# Mutating a nanobody against a Pseudomonas DUF2513 protein

The target was a DUF2513 domain-containing protein from Pseudomonas.

Target sequence: MQRRKELALRILVLIEDMDRGSGVDERNVSNNIGGSPAAFEVDIHYHLGLLASGGFLRVEMQPSTSVSIYHMTWAGHDLLDKLVKEVQ

Starting nanobody, numbered sequentially: EVQLVESGGGVVQPGGSLRLSCAASGFAVSKNSLYWYRQAAGIERELIARISASGYIRYVDSVKGRFTISRDNSENTMYLQMNSLRAEDTGLYYCAKLPDYVVPSPDFLIWGQGTLVTVSS

This is the structural model for those sequences.
């Protein structure tokens, strides 16, 4: 699978918009990313993993549901700002 | 169809003010992240301000305290209030929207046509 900057930006924007202090679960990312989310759910999951492993998101697993919850990090905000600045 | 139409540009003296409008169609401004960029002759577009769907606002340092981004959901319009204008603020001002993600969708942003701001002494 291939790294896509536009999908990374879209995920970061969603998490910035939706996180009110409790994080954003993966289902809400998939449901709110727009377009046809079922067609690219694997690609979204791949990018969530890339962003988390890079320190741009912090992930926790909710024990009751086994759902991953994502939190924006300082570095994640910096990456979002960098990506929107690099848009031409 | 998604469209963004900028207006409100003009000629103003240094220290003056302008209010730019970005009229949206095909989507709701209240549900989208929106951006203002500007472009002076001969240089790349520069992000100047953004507002998220939830109302989170960021400015670049060069405009902080002078520019204010806002939106009016009933008119489906985003605004940029520009105060204390300087010669270096001269350029084409664009609003932009993050596109809905559809497969395949390689585009980063959807752009308006731009409105010209000239700050002349």
């Amino acid at each position: 699978m291939q790294r896509r900057k536009e999908l990374a930006l879209r995920i970061l924007v969603l998490i910035e918009d939706m996180d009110r202090g409790s994080g954003v679960d993966e289902r809400n990312v998939s449901n709110n990313i727009g377009g046809s989310p079922a067609a690219f759910e694997v690609d979204i999951h791949y990018h969530l993993g890339l962003l988390a492993s890079g320190g741009f998101l912090r992930v926790e697993m909710q024990p009751s549901t086994s759902v991953s919850i994502y939190h924006m990090t300082w570095a994640g905000h910096d990456l979002l700002d960098k990506l929107v600045k690099e848009v031409q | 169809e998604v469209q963004l139409v900028e207006s409100g540009g003009g000629v103003v003296q240094p220290g003056g003010s302008l209010r730019l409008s970005c009229a949206a169609s095909g989507f709701a401004v209240s549900k989208n992240s929106l951006y203002w960029y500007r472009q002076a002759a001969g240089i790349e577009r520069e992000l100047i301000a953004r507002i998220s769907a939830s109302g989170y606002i960021r400015y670049v340092d060069s405009v902080k305290g002078r520019f204010t981004i806002s939106r009016d959901n009933s008119e489906n319009t985003m605004y940029l209030q520009m105060n204390s204008l300087r010669a270096e603020d001269t350029g084409l001002y664009y609003c932009a929207k993050l596109p809905d993600y559809v497969v395949p969708s390689p585009d980063f942003l959807i752009w308006g046509q731009g409105t010209l701001v000239t700050v002349s002494s």

All structures and effects on binding were computed, not measured, with each verdict resting on a structure prediction model's assessment of the interface.

## Trial 1: p.Ser52Arg, p.Ser54His, p.Tyr56His, p.Tyr101Glu

In the nanobody's CDR2, Ser52 hydrogen-bonded to target Asp17, Ser54 rested against it, and Tyr56 lay against target Glu16. In CDR3, Tyr101 contacted target Arg4, Leu7 and Phe40.

Predicted affinity was far lower than for the starting design, which remained the reference. No reliable pose emerged, so no single mutation could be blamed.

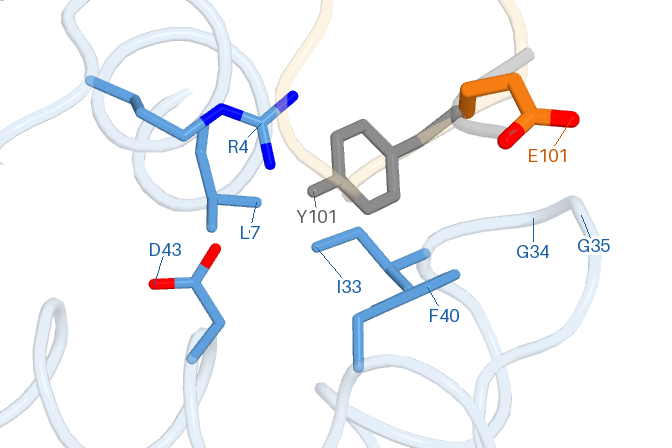
p.Tyr101Glu overlaid on the reference pose (old side chain gray, new orange), with target residues including Arg4, Leu7 and Phe40 in blue. These views use one predicted model apiece and draw its polar contacts as dashes; some don't hold up in repeat predictions, and the text doesn't count them.

## Trial 2: p.Ser52Lys, p.Arg58Pro, p.Tyr101Asp, p.Ser105Gly

Besides Ser52 and Tyr101, this trial replaced CDR2's Arg58, salt-bridged to target Asp81, and CDR3's Ser105, which grazed target Arg4 and Glu6.

The set was expected to reduce affinity sharply, and the nanobody could not be placed with confidence. Proline cannot form a salt bridge, which may have contributed.

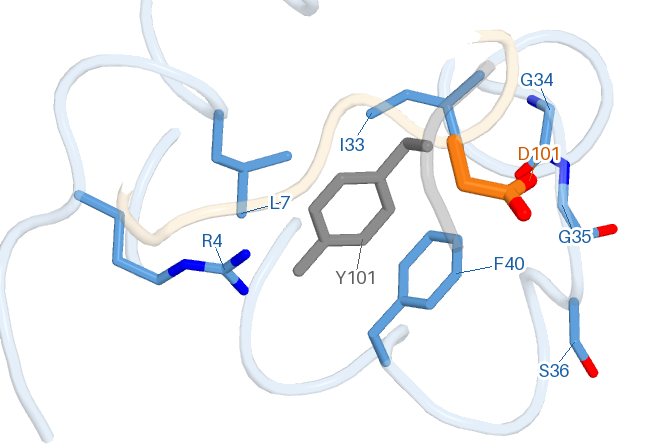
p.Tyr101Asp overlaid on the reference pose, near target Arg4, Leu7 and Phe40.

## Trial 3: p.Ser54Arg

Ser54, nestled against target Asp17, became a long, positively charged arginine.

This alone was predicted to impair binding severely, leaving no dependable pose. Arginine might seem suited to an acidic neighbor, but its bulk, or repulsion from target Arg20, may have outweighed the attraction.

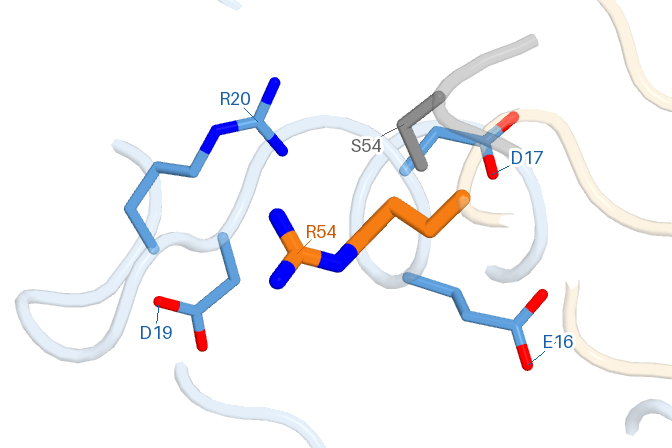
p.Ser54Arg with target Glu16, Asp17, Asp19 and Arg20.

## Trial 4: p.Pro99Gly

Rigid Pro99 in CDR3, which only brushed target Arg10, became flexible glycine.

Predicted affinity was essentially unchanged, and the reference stayed. Gly99 made a backbone hydrogen bond to target Arg10, while the hydrogen bond to target Asp17 passed from nanobody Ser52 to Ser33. Gains and losses across the interface apparently canceled.

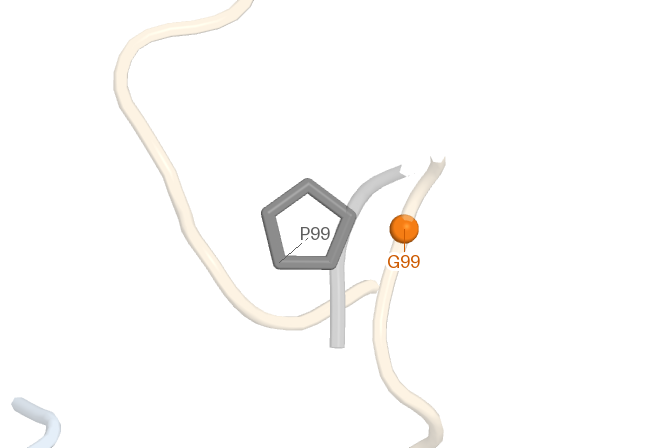
p.Pro99Gly, with no target residue close enough to draw.

## Trial 5: p.Leu109Phe

Leu109 in CDR3, which leaned on target Val87, became aromatic.

The mutation was expected to enhance affinity, and this variant became the reference. Phe109 kept that contact, framework Tyr37 also reached target Val87, and nanobody Phe108 reached target Leu9, although Ser54 lost its packing against target Asp17. The larger ring probably filled out this hydrophobic patch.

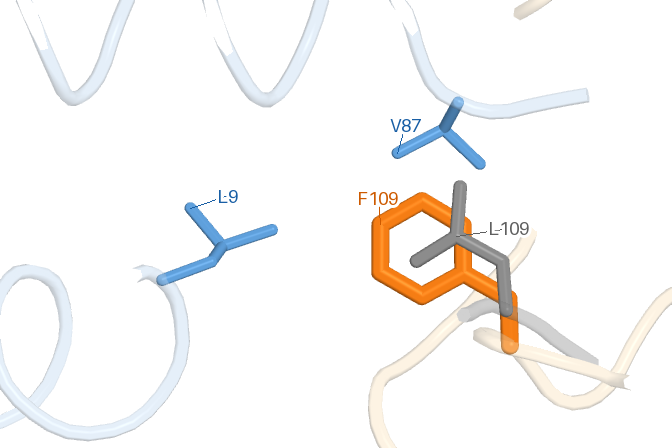
p.Leu109Phe with target Leu9 and Val87.

## Trial 6: p.Ser52Arg, p.Ala53Tyr, p.Leu98Lys, p.Tyr101Leu

In the new reference, Ser52 and the Ala53 backbone hydrogen-bonded to target Asp17. CDR3's Leu98 sat against target Arg10 and Val13, while Tyr101 now only skimmed the target.

Predicted affinity fell steeply, with no trustworthy pose. Crowding in CDR2 and a charge beside nonpolar target Val13 were both plausible causes.

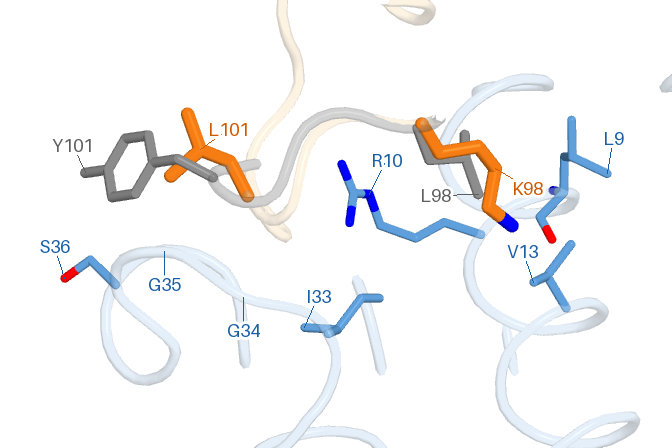
p.Leu98Lys and p.Tyr101Leu overlaid on the reference pose, near target Arg10, Val13 and Gly35.

## Trial 7: p.Arg50Phe, p.Ser52His, p.Ser54Arg, p.Phe109Met

CDR2's Arg50 formed salt bridges with target Glu16 and Asp81. Both serines hydrogen-bonded to target Asp17, and Phe109 covered target Val87.

These mutations were predicted to impair binding greatly, and the binding mode became uncertain. The set included p.Ser54Arg, already unfavorable alone, and removing the charge between two target acids probably added to the cost.

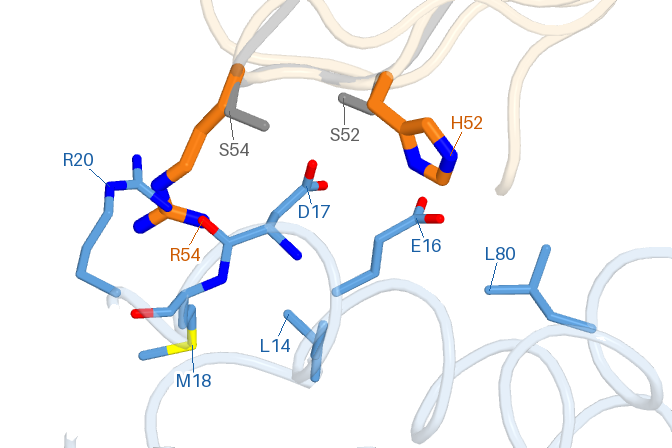
p.Ser54Arg and p.Ser52His overlaid on the reference pose, near target Glu16, Asp17 and Arg20.

## Trial 8: p.Leu98Val, p.Tyr101Gln, p.Val102Glu, p.Phe108Arg

Along with Leu98 and Tyr101, this CDR3 trial changed Val102, which touched target Phe40, and Phe108, which lay among target Lys5, Glu6, Leu9 and Val87.

Predicted affinity was much lower. Without a credible pose, one could only infer that charges at 102 and 108 suited their partly hydrophobic surroundings poorly.

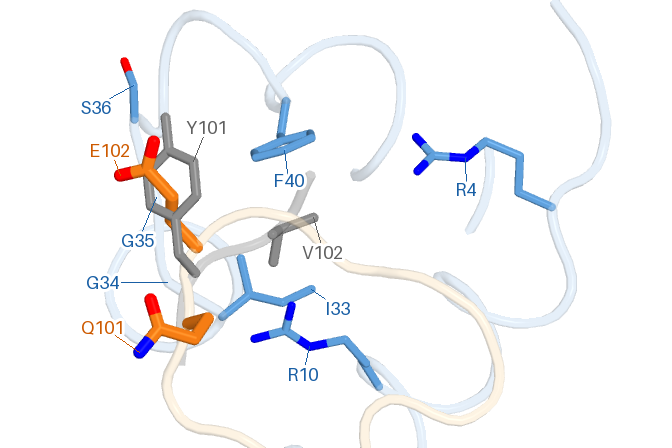
p.Tyr101Gln and p.Val102Glu with target Arg4, Arg10, Ile33 and Phe40.

## Trial 9: p.Ser52Lys, p.Pro99Gly, p.Val102Ile, p.Phe108Lys

Ser52 hydrogen-bonded to target Asp17, and the Pro99 backbone to target Arg10. Val102 and Phe108 supplied the packing just described.

The combination was expected to reduce affinity heavily and gave no convincing complex. Since glycine at 99 had been tolerated, the lysines were likelier causes.

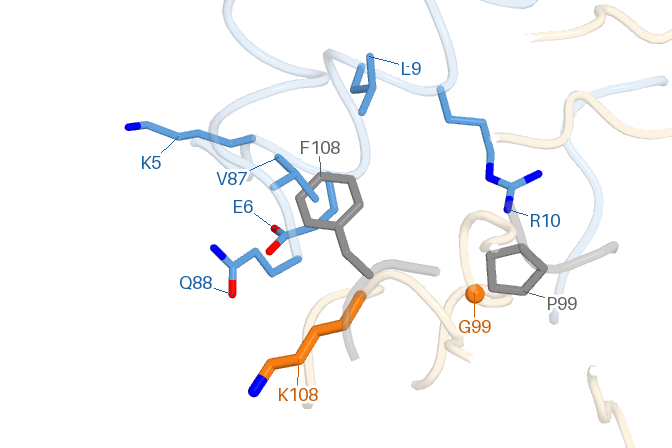
p.Phe108Lys and p.Pro99Gly with target Lys5, Glu6, Leu9, Arg10 and Val87.

## Trial 10: p.Ser33Lys, p.Leu98Trp, p.Val102Leu, p.Phe108His

CDR1's Ser33 lightly touched target Val13 and Asp17. Leu98, Val102 and Phe108 met target residues including Val13, Phe40 and Leu9, respectively.

Predicted affinity was far lower, and the pose was unresolved. Lysine and tryptophan, both larger than the residues they replaced, may have overfilled the space around target Val13.

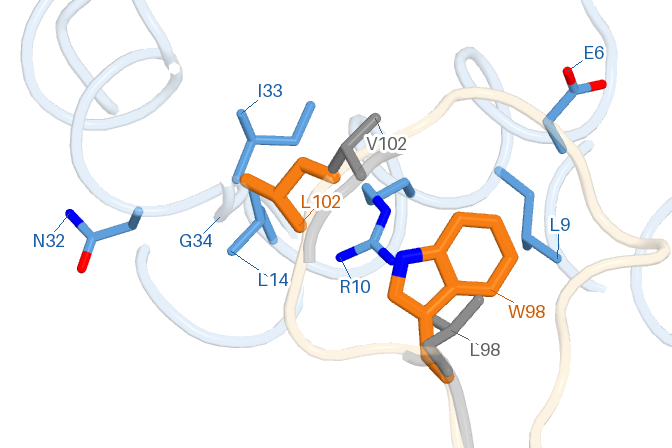
p.Val102Leu and p.Leu98Trp overlaid on the reference pose, near target Leu9, Arg10 and Ile33.

## Trial 11: p.Phe108Met

Methionine replaced the ring lying against target Lys5, Glu6, Leu9 and Val87.

Predicted binding hardly changed, so the reference was kept. Met108 reached the same residues, suggesting that nonpolar packing here did not require an aromatic ring.

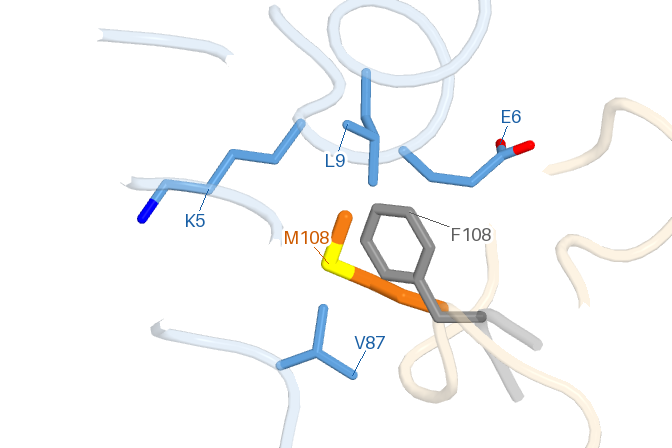
p.Phe108Met with target Lys5, Glu6, Leu9 and Val87.

## Trial 12: p.Ser33Thr, p.Ala53Pro, p.Pro104Asn, p.Phe109Met

Ser33 grazed target Val13 and Asp17, and the Ala53 backbone hydrogen-bonded to the latter. CDR3's Pro104 scarcely reached target Arg4, while Phe109 rested on target Val87.

Predicted affinity stayed about level, and the mutations were not kept. Thr33 packed against target Val13, Pro53 against Asp17 and Met109 against Val87, while Asn104 remained peripheral. New packing may have offset the backbone hydrogen bond that proline cannot donate.

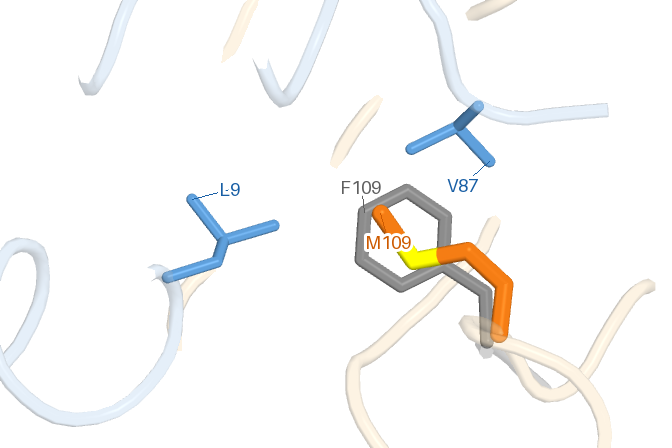
p.Phe109Met with target Leu9 and Val87.

## Trial 13: p.Ser52Lys

Ser52, hydrogen-bonded to target Asp17, was now mutated alone.

Lysine was predicted to impair binding. It formed a salt bridge with target Glu16, but nanobody Tyr56 lost its packing there, and Ser54 lost its hydrogen bonding to target Asp17. The new charge pair apparently did not repay the disruption of its neighbors.

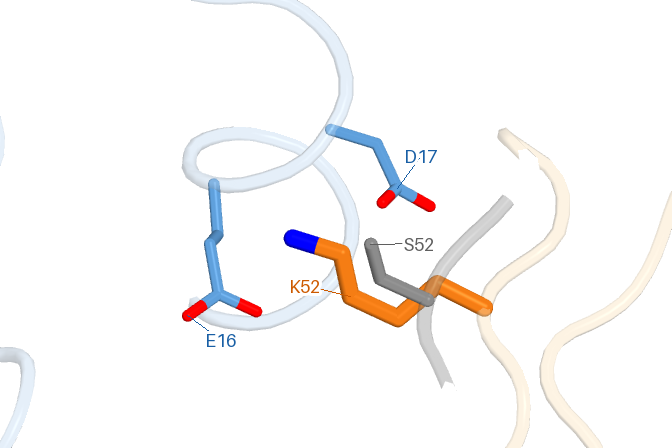
p.Ser52Lys with target Glu16 and Asp17.

## Trial 14: p.Lys31Ile, p.Pro99Gly, p.Tyr101Glu, p.Phe108Leu

CDR1's Lys31 had no consistent target contact, and the Pro99 backbone hydrogen-bonded to target Arg10. Tyr101 skimmed target Arg10, Gly35 and Ser36, while Phe108 touched target Lys5, Glu6, Leu9 and Val87.

Predicted affinity was higher, and all four mutations entered the reference. The Gly99 and Glu101 backbones hydrogen-bonded to target Arg10, Leu108 packed only against target Glu6, and Ile31 grazed target Asp17. Nanobody Ser33 gained a backbone hydrogen bond to that aspartate, while Ser52 traded its own bond for packing against target Glu16.

A more flexible, more acidic CDR3 may have suited target Arg10, though no mutation could be credited individually. The result also suggested that trial 1's predicted loss owed more to CDR2 than to p.Tyr101Glu.

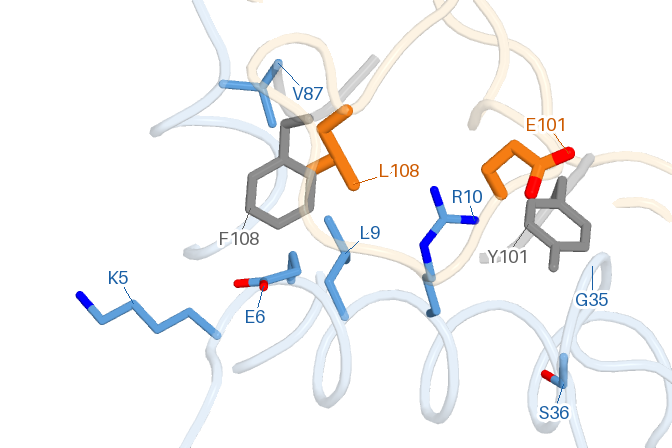
p.Phe108Leu and p.Tyr101Glu with target Glu6, Leu9, Arg10 and Gly35.

## Trial 15: p.Ser52Ile

Ser52, now resting against target Glu16, became a branched, nonpolar isoleucine.

The mutation was expected to reduce affinity drastically, and no reliable pose remained. Taken with the lysine result, this suggested little room for a larger side chain beside the target's acidic pair.

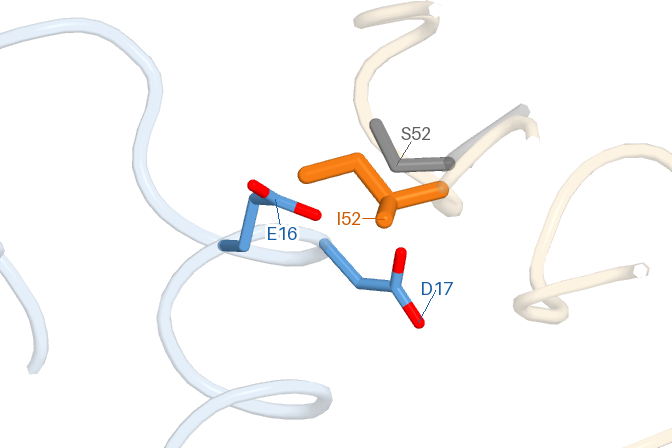
p.Ser52Ile overlaid on the reference pose, near target Glu16 and Asp17.

## Trial 16: p.Ser33Ile, p.Ser52Pro, p.Leu98Asp, p.Leu108Glu

Ser33 hydrogen-bonded to target Asp17, and Ser52 touched target Glu16. Leu98 lay against target Arg10 and Val13, and Leu108 against target Glu6.

Predicted affinity dropped far below the reference's, with no clear placement. Lost hydrogen bonding, a constrained CDR2 and acids replacing hydrophobic contacts could each have contributed.

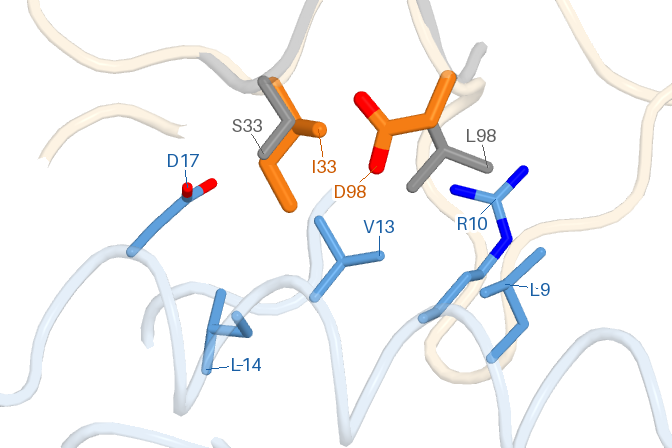
p.Leu98Asp and p.Ser33Ile overlaid on the reference pose, near target Arg10, Val13 and Asp17.

## The final design and what the predictions favored

The best design came from trial 14 and carried p.Lys31Ile, p.Pro99Gly, p.Tyr101Glu, p.Phe108Leu and p.Leu109Phe. Its predicted affinity was far higher than the starting nanobody's, and its interface was modelled with moderate confidence.

Final sequence: EVQLVESGGGVVQPGGSLRLSCAASGFAVSINSLYWYRQAAGIERELIARISASGYIRYVDSVKGRFTISRDNSENTMYLQMNSLRAEDTGLYYCAKLGDEVVPSPDLFIWGQGTLVTVSS

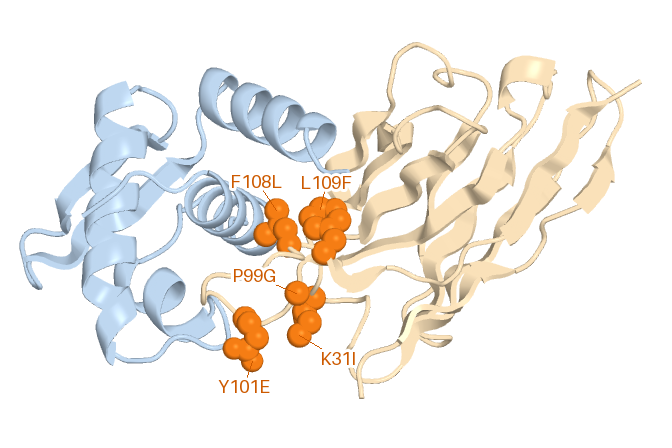
The final complex, with the target pale blue, the nanobody pale orange and mutated side chains as orange spheres.

The predictions favored small nanobody residues at 33, 52, 53 and 54, facing target Glu16 and Asp17. Nearby, Arg50 paired with target Glu16 and Asp81, and Arg58 with Asp81, although neither arginine was tested alone.

They also favored hydrophobic cover: Tyr35, Tyr37 and Leu47 around target Val84, Phe109 and Trp111 on target Val87, Leu98 on target Val13, and Val102 and Val103 on target Phe40. Phenylalanine was preferred to leucine at 109, while 108 accommodated phenylalanine, methionine or leucine. The backbone at 99 and 101 engaged target Arg10.

The clearest things to avoid were larger side chains at 52 and 54, even those with complementary charge. Charged residues at 98, 102 and 108 also looked unfavorable, but that evidence came only from combined mutations.